Binder substitutions against a Rhodopirellula baltica sigma factor

The target is the ECF-like RNA polymerase sigma-70 protein of Rhodopirellula baltica.

Target sequence: MSSGNSIQEEERNQNFVRLVSQNDTAIRLYVRSLMVTNDGVDDVYQETMLECWRKFSTFREDPEKNDVNQFLRWACAIARYKVLRRKRDYSRDKLVFHVEVIERLAAGANEQAEQWREKSAAVEKCLSEMEDASRNLLLSVHRPGESVAEIARRTGKKARQLYYKIDGLRTILLQCVQRRMLEDCTS

Starting minibinder sequence: NSEEELKKRHLDMITKVTFIRLEQQEEKKKNGGKLSPEIIEAFDAMIAAAKEEFEDFLEKLKQ

Predicted structure:
Amino acid sequence: MSSGNSIQEEERNQNFVRLVSQNDTAIRLYVRSLMVTNDGVDDVYQETMLECWRKFSTFREDPEKNDVNQFLRWACAIARYKVLRRKRDYSRDKLVFHVEVIERLAAGANEQAEQWREKSAAVEKCLSEMEDASRNLLLSVHRPGESVAEIARRTGKKARQLYYKIDGLRTILLQCVQRRMLEDCTS
Amino acid sequence: NSEEELKKRHLDMITKVTFIRLEQQEEKKKNGGKLSPEIIEAFDAMIAAAKEEFEDFLEKLKQ
């Protein structure tokens, strides 16, 4: 092993460490944004860093691009791949569905405005068909700062009874919406 | 007018949560009534994200 190769490898190692330290927080936030829970975020981050290290010789900054975040985007692309591959290792059918569900929800309503309007109308119609007290109860638990315990205290009702009623109302809503969406599909 | 926007945003959040739960039910049926813990956590995270979007809107209204 020549000393020239050792020096070049040491300079590359130092450059990698510097780039990682400059982007560590952003890469961790990106991994967290892709993960379902905080469990496994550190593991995915470590797996990402190891892959970035293995592929660092292929990372090249384009000096013609005025983009100081080229390493960050390159590392985040590897992180995204690691998250998606991790889910596929558990179950291929489930991993494929998981990715499709996430992508569908992330794509937003802009490209499917008519479909979103139909979904929203079905939910609004089903809510309007509920008794006013039941609808108001179901809507109130979706407000920030509201809890079943808070509602029970305010109304003088037992929290356990409210929990079961709310759960039942959610089931009624789901069944109503499912039925209405099927009726639209029968034509 | 801000009352109407609040109602719309609330309905949007409920709509997102409702269809996420419907998708979860369909996935469960496809898998013999079972979902892995990872898939359950994915659906829970998507529901939480929809609720956080509404909470972020409400925080902006307070400002």

All structures and binding effects described here are computed predictions, not measurements.

Design 1. Following L11H+F19K+I39L, the complex shows greatly impaired predicted binding. In the starting design, our first reference, the binder's first helix rests L11 on target V123 and E124, and F19 on target K119, V177 and M181. I39, in the second helix, has no stable contact. The variant cannot be placed reliably. Making hydrophobic contact residues polar is a plausible cause, though no single substitution can be blamed.

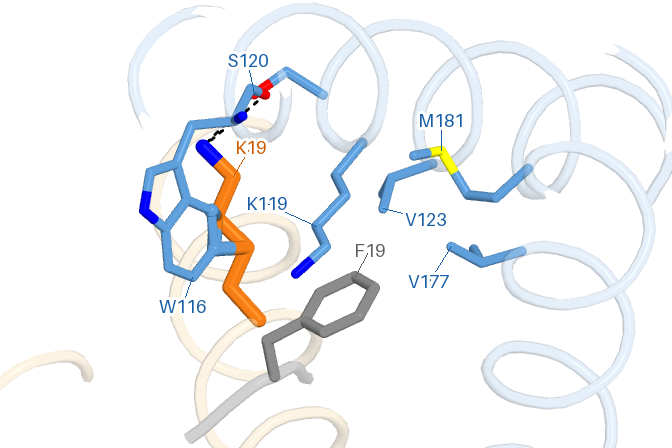
F19K beside target K119, V177 and M181, with the old side chain gray, the new one orange and target residues blue. Each close-up shows one of several predicted models, with close polar atoms joined by dashes; the text goes by what most predictions agree on, which may be fewer bonds.

Design 2. Here is how T15P fares: it is predicted to bind far worse. The binder's T15 sits in the first helix against target W116, K119 and V123, and with proline there, no dependable complex emerges. Proline lacks the backbone amide hydrogen that a helix uses, so it probably distorts this stretch.

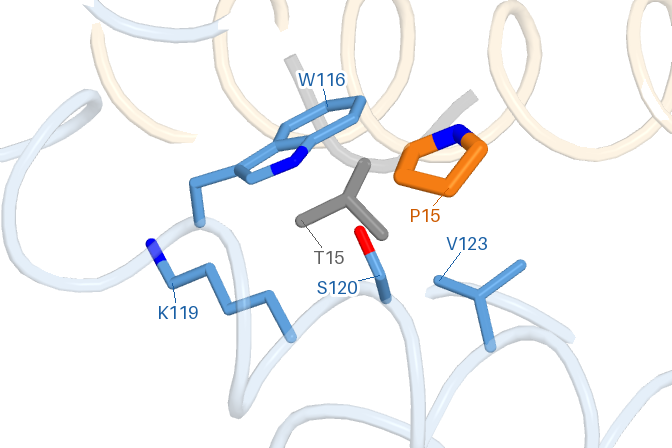
T15P with target W116, K119, S120 and V123.

Design 3. Evaluating L11F gives much poorer predicted binding. The binder's leucine lies against target V123 and E124, whereas the phenylalanine variant finds no convincing binding position. Both side chains are hydrophobic, so size and shape seem to matter here.

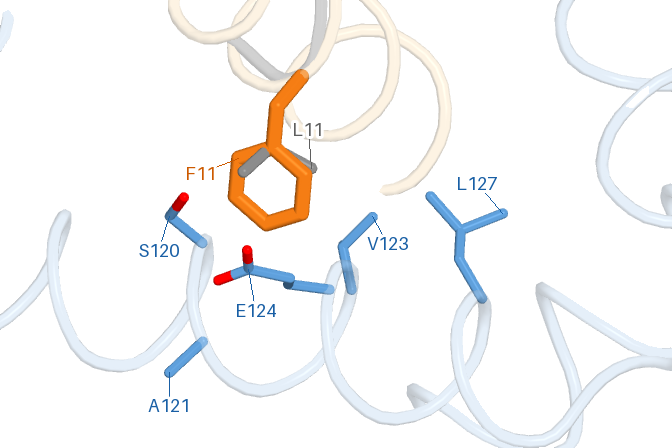
L11F overlaid on the reference pose, near target V123, E124 and L127.

Design 4. The binder is altered by H10F, and its predicted grip tightens. In the first helix, histidine touches target L139; phenylalanine keeps that contact and adds target H142. A nonpolar ring likely covers this patch better. The gain comes even though binder E27 now lies near the similarly charged target E100. This design becomes the reference.

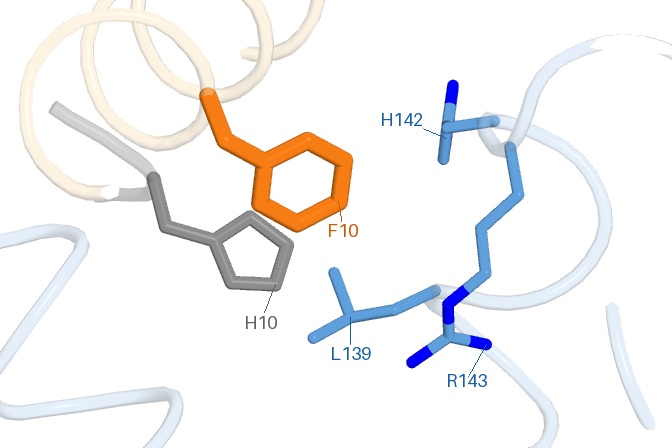
H10F with target L139, H142 and R143.

Design 5. After F10L+F19Y+E27W, modelled binding is weaker. All three lie in the first helix. L10 still meets target L139 and H142, while Y19 keeps target K119 and V177 but trades M181 for V123. W27 lies against target E100 and R104, removing both a repulsion with the former and a salt bridge to the latter. Binder I14 also leaves target L139, and binder A42 reaches target V101. The lost salt bridge or thinner coverage of L139 may be responsible.

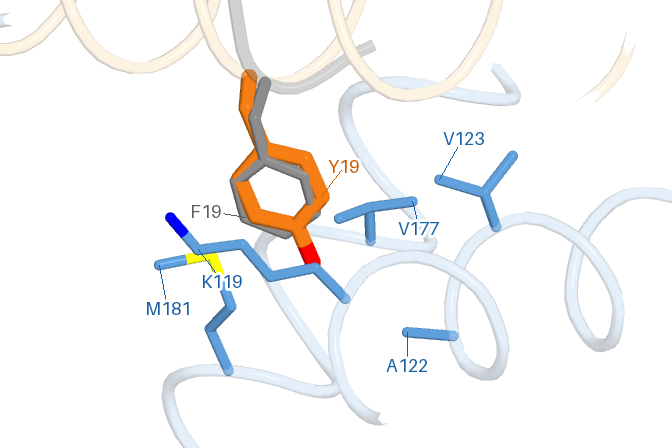
F19Y with target K119, V123, V177 and M181.

Design 6. As for Q25N, it is expected to bind about as well as the reference. This first-helix glutamine only grazes target L174 and Q178, and the shorter asparagine grazes L174 alone, so little seems to be at stake. The reference keeps Q25.

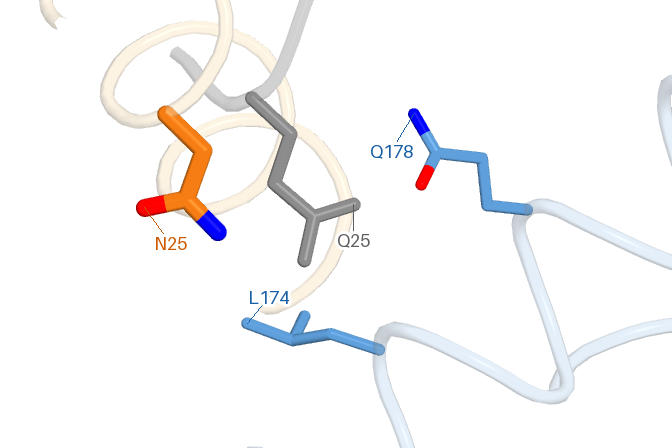
Q25N with target L174 and Q178.

Design 7. Modelling A42R points to far poorer expected binding. This second-helix alanine has no persistent contact in the reference, yet the arginine variant has no trustworthy placement. Lost contacts cannot explain this; perhaps a long, charged side chain does not fit beside the target.

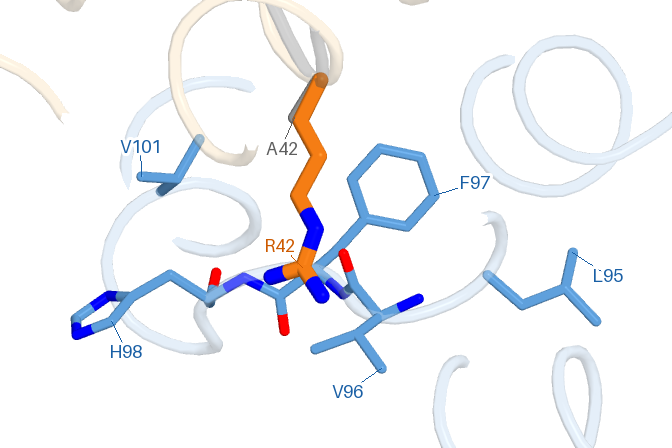
A42R overlaid on the reference pose, near target F97, H98 and V101.

Design 8. E26D alters the binder and leaves its computed grip about as it was. The first-helix glutamate brushes target R104 and Q178, and aspartate brushes only Q178. Binder M46 gains target I102, and binder E27 is no longer close to target E100. Shortening a peripheral acid appears harmless, but the substitution is not kept.

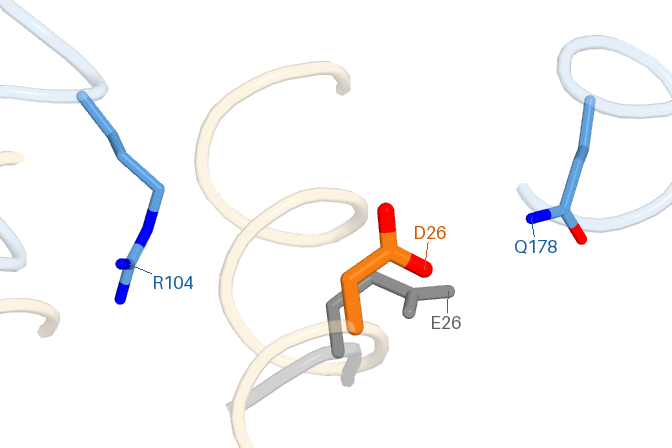
E26D with target R104 and Q178.

Design 9. Following L22Y+Q25F+A50L, predicted binding is severely impaired. Binder L22 lies on target L174, V177 and Q178, and tyrosine loses V177. F25 makes no lasting contact, while second-helix L50 skims target L29, where alanine had no steady partner. Elsewhere, binder D12, T18 and F19 lose target W116, V177 and M181, respectively. New contacts form with target V141, H142 and L173, suggesting that the added bulk shifts the binder into a poorer fit.

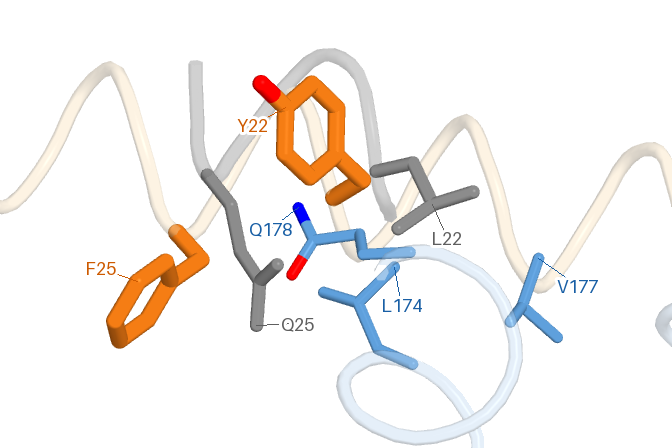
L22Y and Q25F with target L174, V177 and Q178.

Design 10. Here is the result for T15Y+Q25Y+F43T: it is predicted to bind far worse. In the reference, T15 nestles among target W116, K119, S120 and V123, Q25 is peripheral, and second-helix F43 touches target V101. The variant yields no reliable complex. Crowding at binder position 15 and loss of the ring at 43 are both plausible causes.

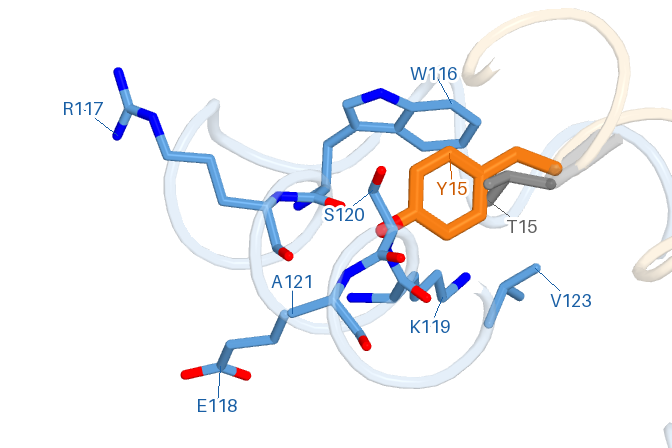
T15Y overlaid on the reference pose, among target W116, K119, S120 and V123.

Design 11. Assessing F10Y+T15F+A49Y gives much weaker predicted binding, with no well-defined pose. The substitutions add a hydroxyl to the ring facing target L139 and H142, put a large ring in threonine's place by target W116, and enlarge a second-helix alanine that skims target L29, R32 and S33. Bulk at binder position 15 is again a suspect, but it is not tested alone.

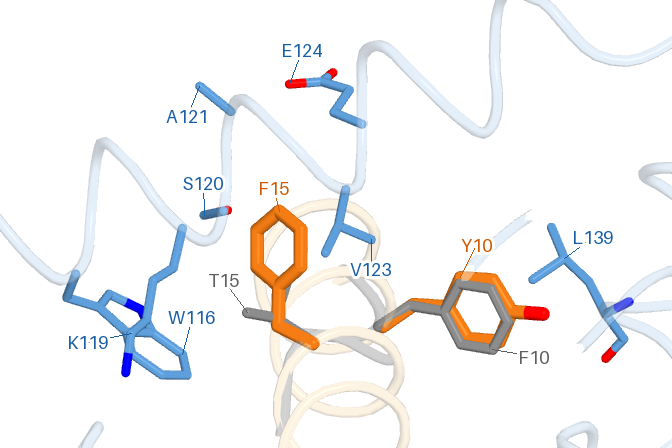
T15F and F10Y overlaid on the reference pose, near target W116, K119, V123 and L139.

Design 12. The binder receives L22I+Q25E+E52D, and its modelled grip stays about the same. Isoleucine preserves leucine's contacts with target L174, V177 and Q178, consistent with their similar size and hydrophobicity. E25 only brushes target L174, and second-helix D52 gives up a faint contact with target N38. The reference is unchanged.

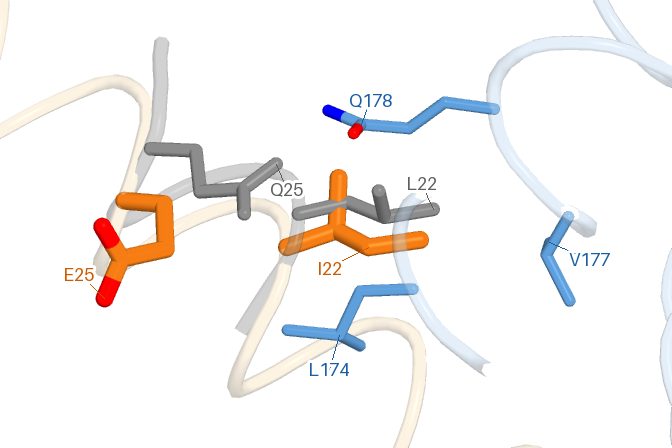
L22I and Q25E with target L174, V177 and Q178.

Design 13. With E55A, the complex shows improved predicted binding. In the reference this second-helix glutamate has no stable partner, whereas alanine settles against target P144. A small, helix-favoring, nonpolar side chain plausibly suits the proline ring. The repulsion between binder E27 and target E100 also disappears, though that happens without benefit in design 8. The reference now carries H10F+E55A.

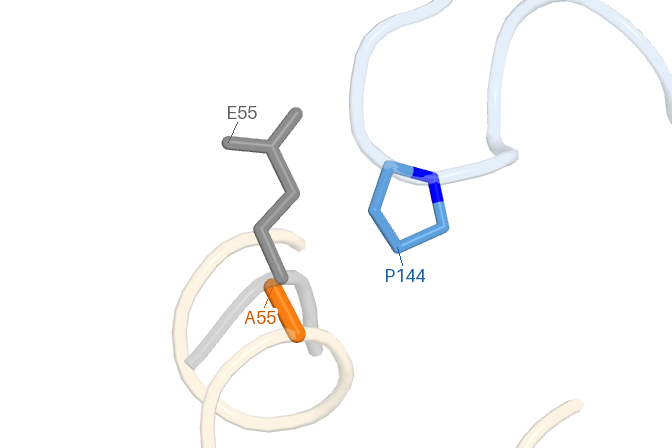
E55A with target P144.

Design 14. For K51Y, the prediction is far worse binding. Both lysine and tyrosine reach from the second helix to target H142, and binder L22 loses target V177. A rigid ring may fit less easily than a flexible chain, but the contacts do not explain so large a drop.

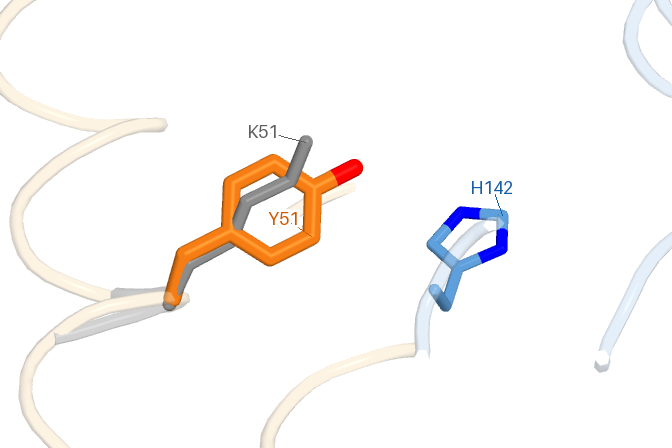
K51Y beside target H142, with the reference binder overlaid on the new pose.

Design 15. Evaluating L61F gives essentially unchanged computed binding. Near the end of the second helix, neither side chain holds a contact with the target, which probably explains the tolerance. Binder I39 loses target H98 at no evident cost. The reference keeps L61.

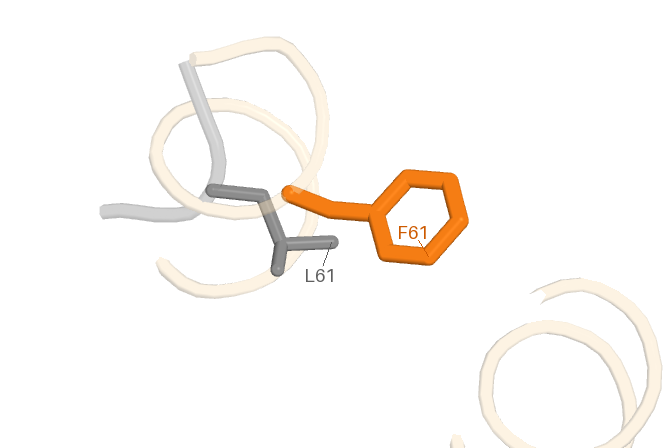
L61F, with no target residue near enough to draw.

Design 16. The binder is altered by Q25E alone, and its expected grip is much as before. Glutamine's glancing contacts with target L174 and Q178 vanish. Binder L22 also loses target V177, so that loss by itself is unlikely to explain design 14. The substitution is not carried forward.

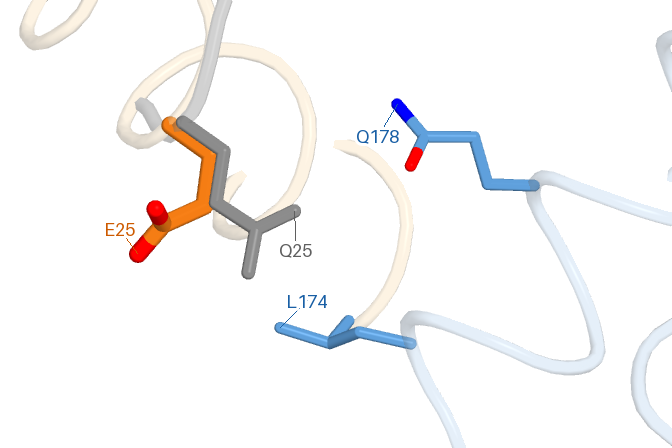
Q25E with target L174 and Q178.

Design 17. Following L6I+D12N+E52Q, computed binding improves, and this design becomes the reference. In the first helix, position 6 has no steady contact before or after, and N12 stays against target W116 but loses aspartate's hydrogen bond to it. Q52 still brushes target N38 but no longer R32. Binder F10 gains target R143, while binder I39 and F43 lose target H98 and V101. Removing two negative charges or seating F10 better may help, but the contacts give no clear explanation.

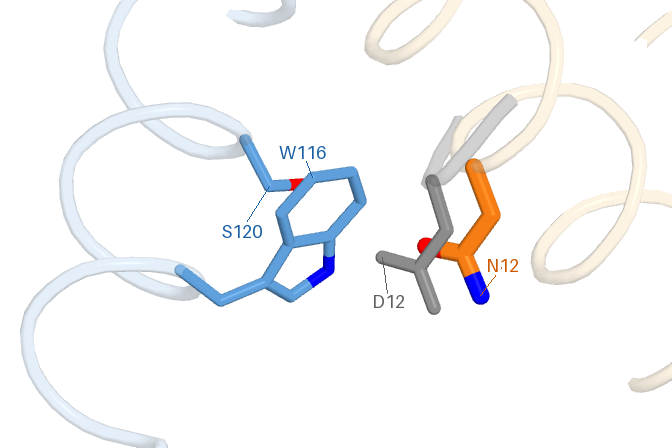
D12N with target W116 and S120.

The best design overall is design 17, which carries L6I+H10F+D12N+E52Q+E55A and is predicted to bind far better than the start.

Final sequence: NSEEEIKKRFLNMITKVTFIRLEQQEEKKKNGGKLSPEIIEAFDAMIAAAKQEFADFLEKLKQ

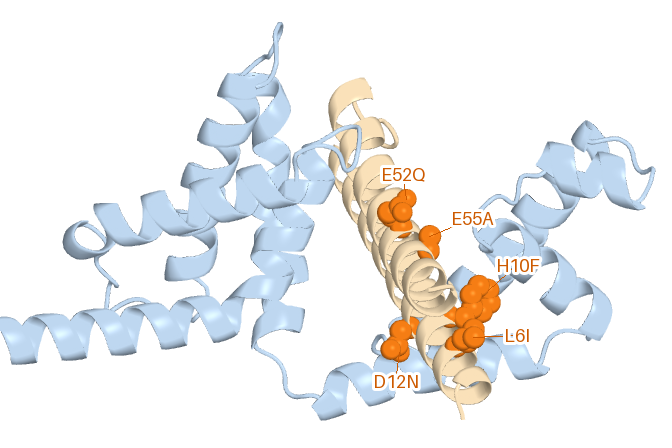
The final complex, with the target pale blue, the binder pale orange and side chains that differ from the start as orange spheres.

The predictions favor a binder whose first helix carries a closely fitted, largely hydrophobic face. Phenylalanine is preferred to histidine at position 10, where it lies on target L139, H142 and R143, with binder M13 and I14 alongside. Leucine suits position 11, by target E124, and compact threonine suits 15, among target W116, K119 and V123. Binder F19 covers target K119, V177 and M181 and appears worth keeping, although it is only replaced in combinations. Position 22, against target L174 and Q178, seems to accept leucine or isoleucine. In the final model, binder E23 and E27 form salt bridges with target R104, and binder K30 with target E100.

On the second helix, the predictions favor alanine at 55, joining binder F54 and L58 around target P144. Neutral amides at binder positions 12 and 52 are supported only together with L6I. Positions 25, 26 and 61 tolerate the single substitutions tried, without gain. The predictions argue against proline at 15, phenylalanine at 11, arginine at 42 and tyrosine at 51, and less directly against aromatic rings at 15 and 22.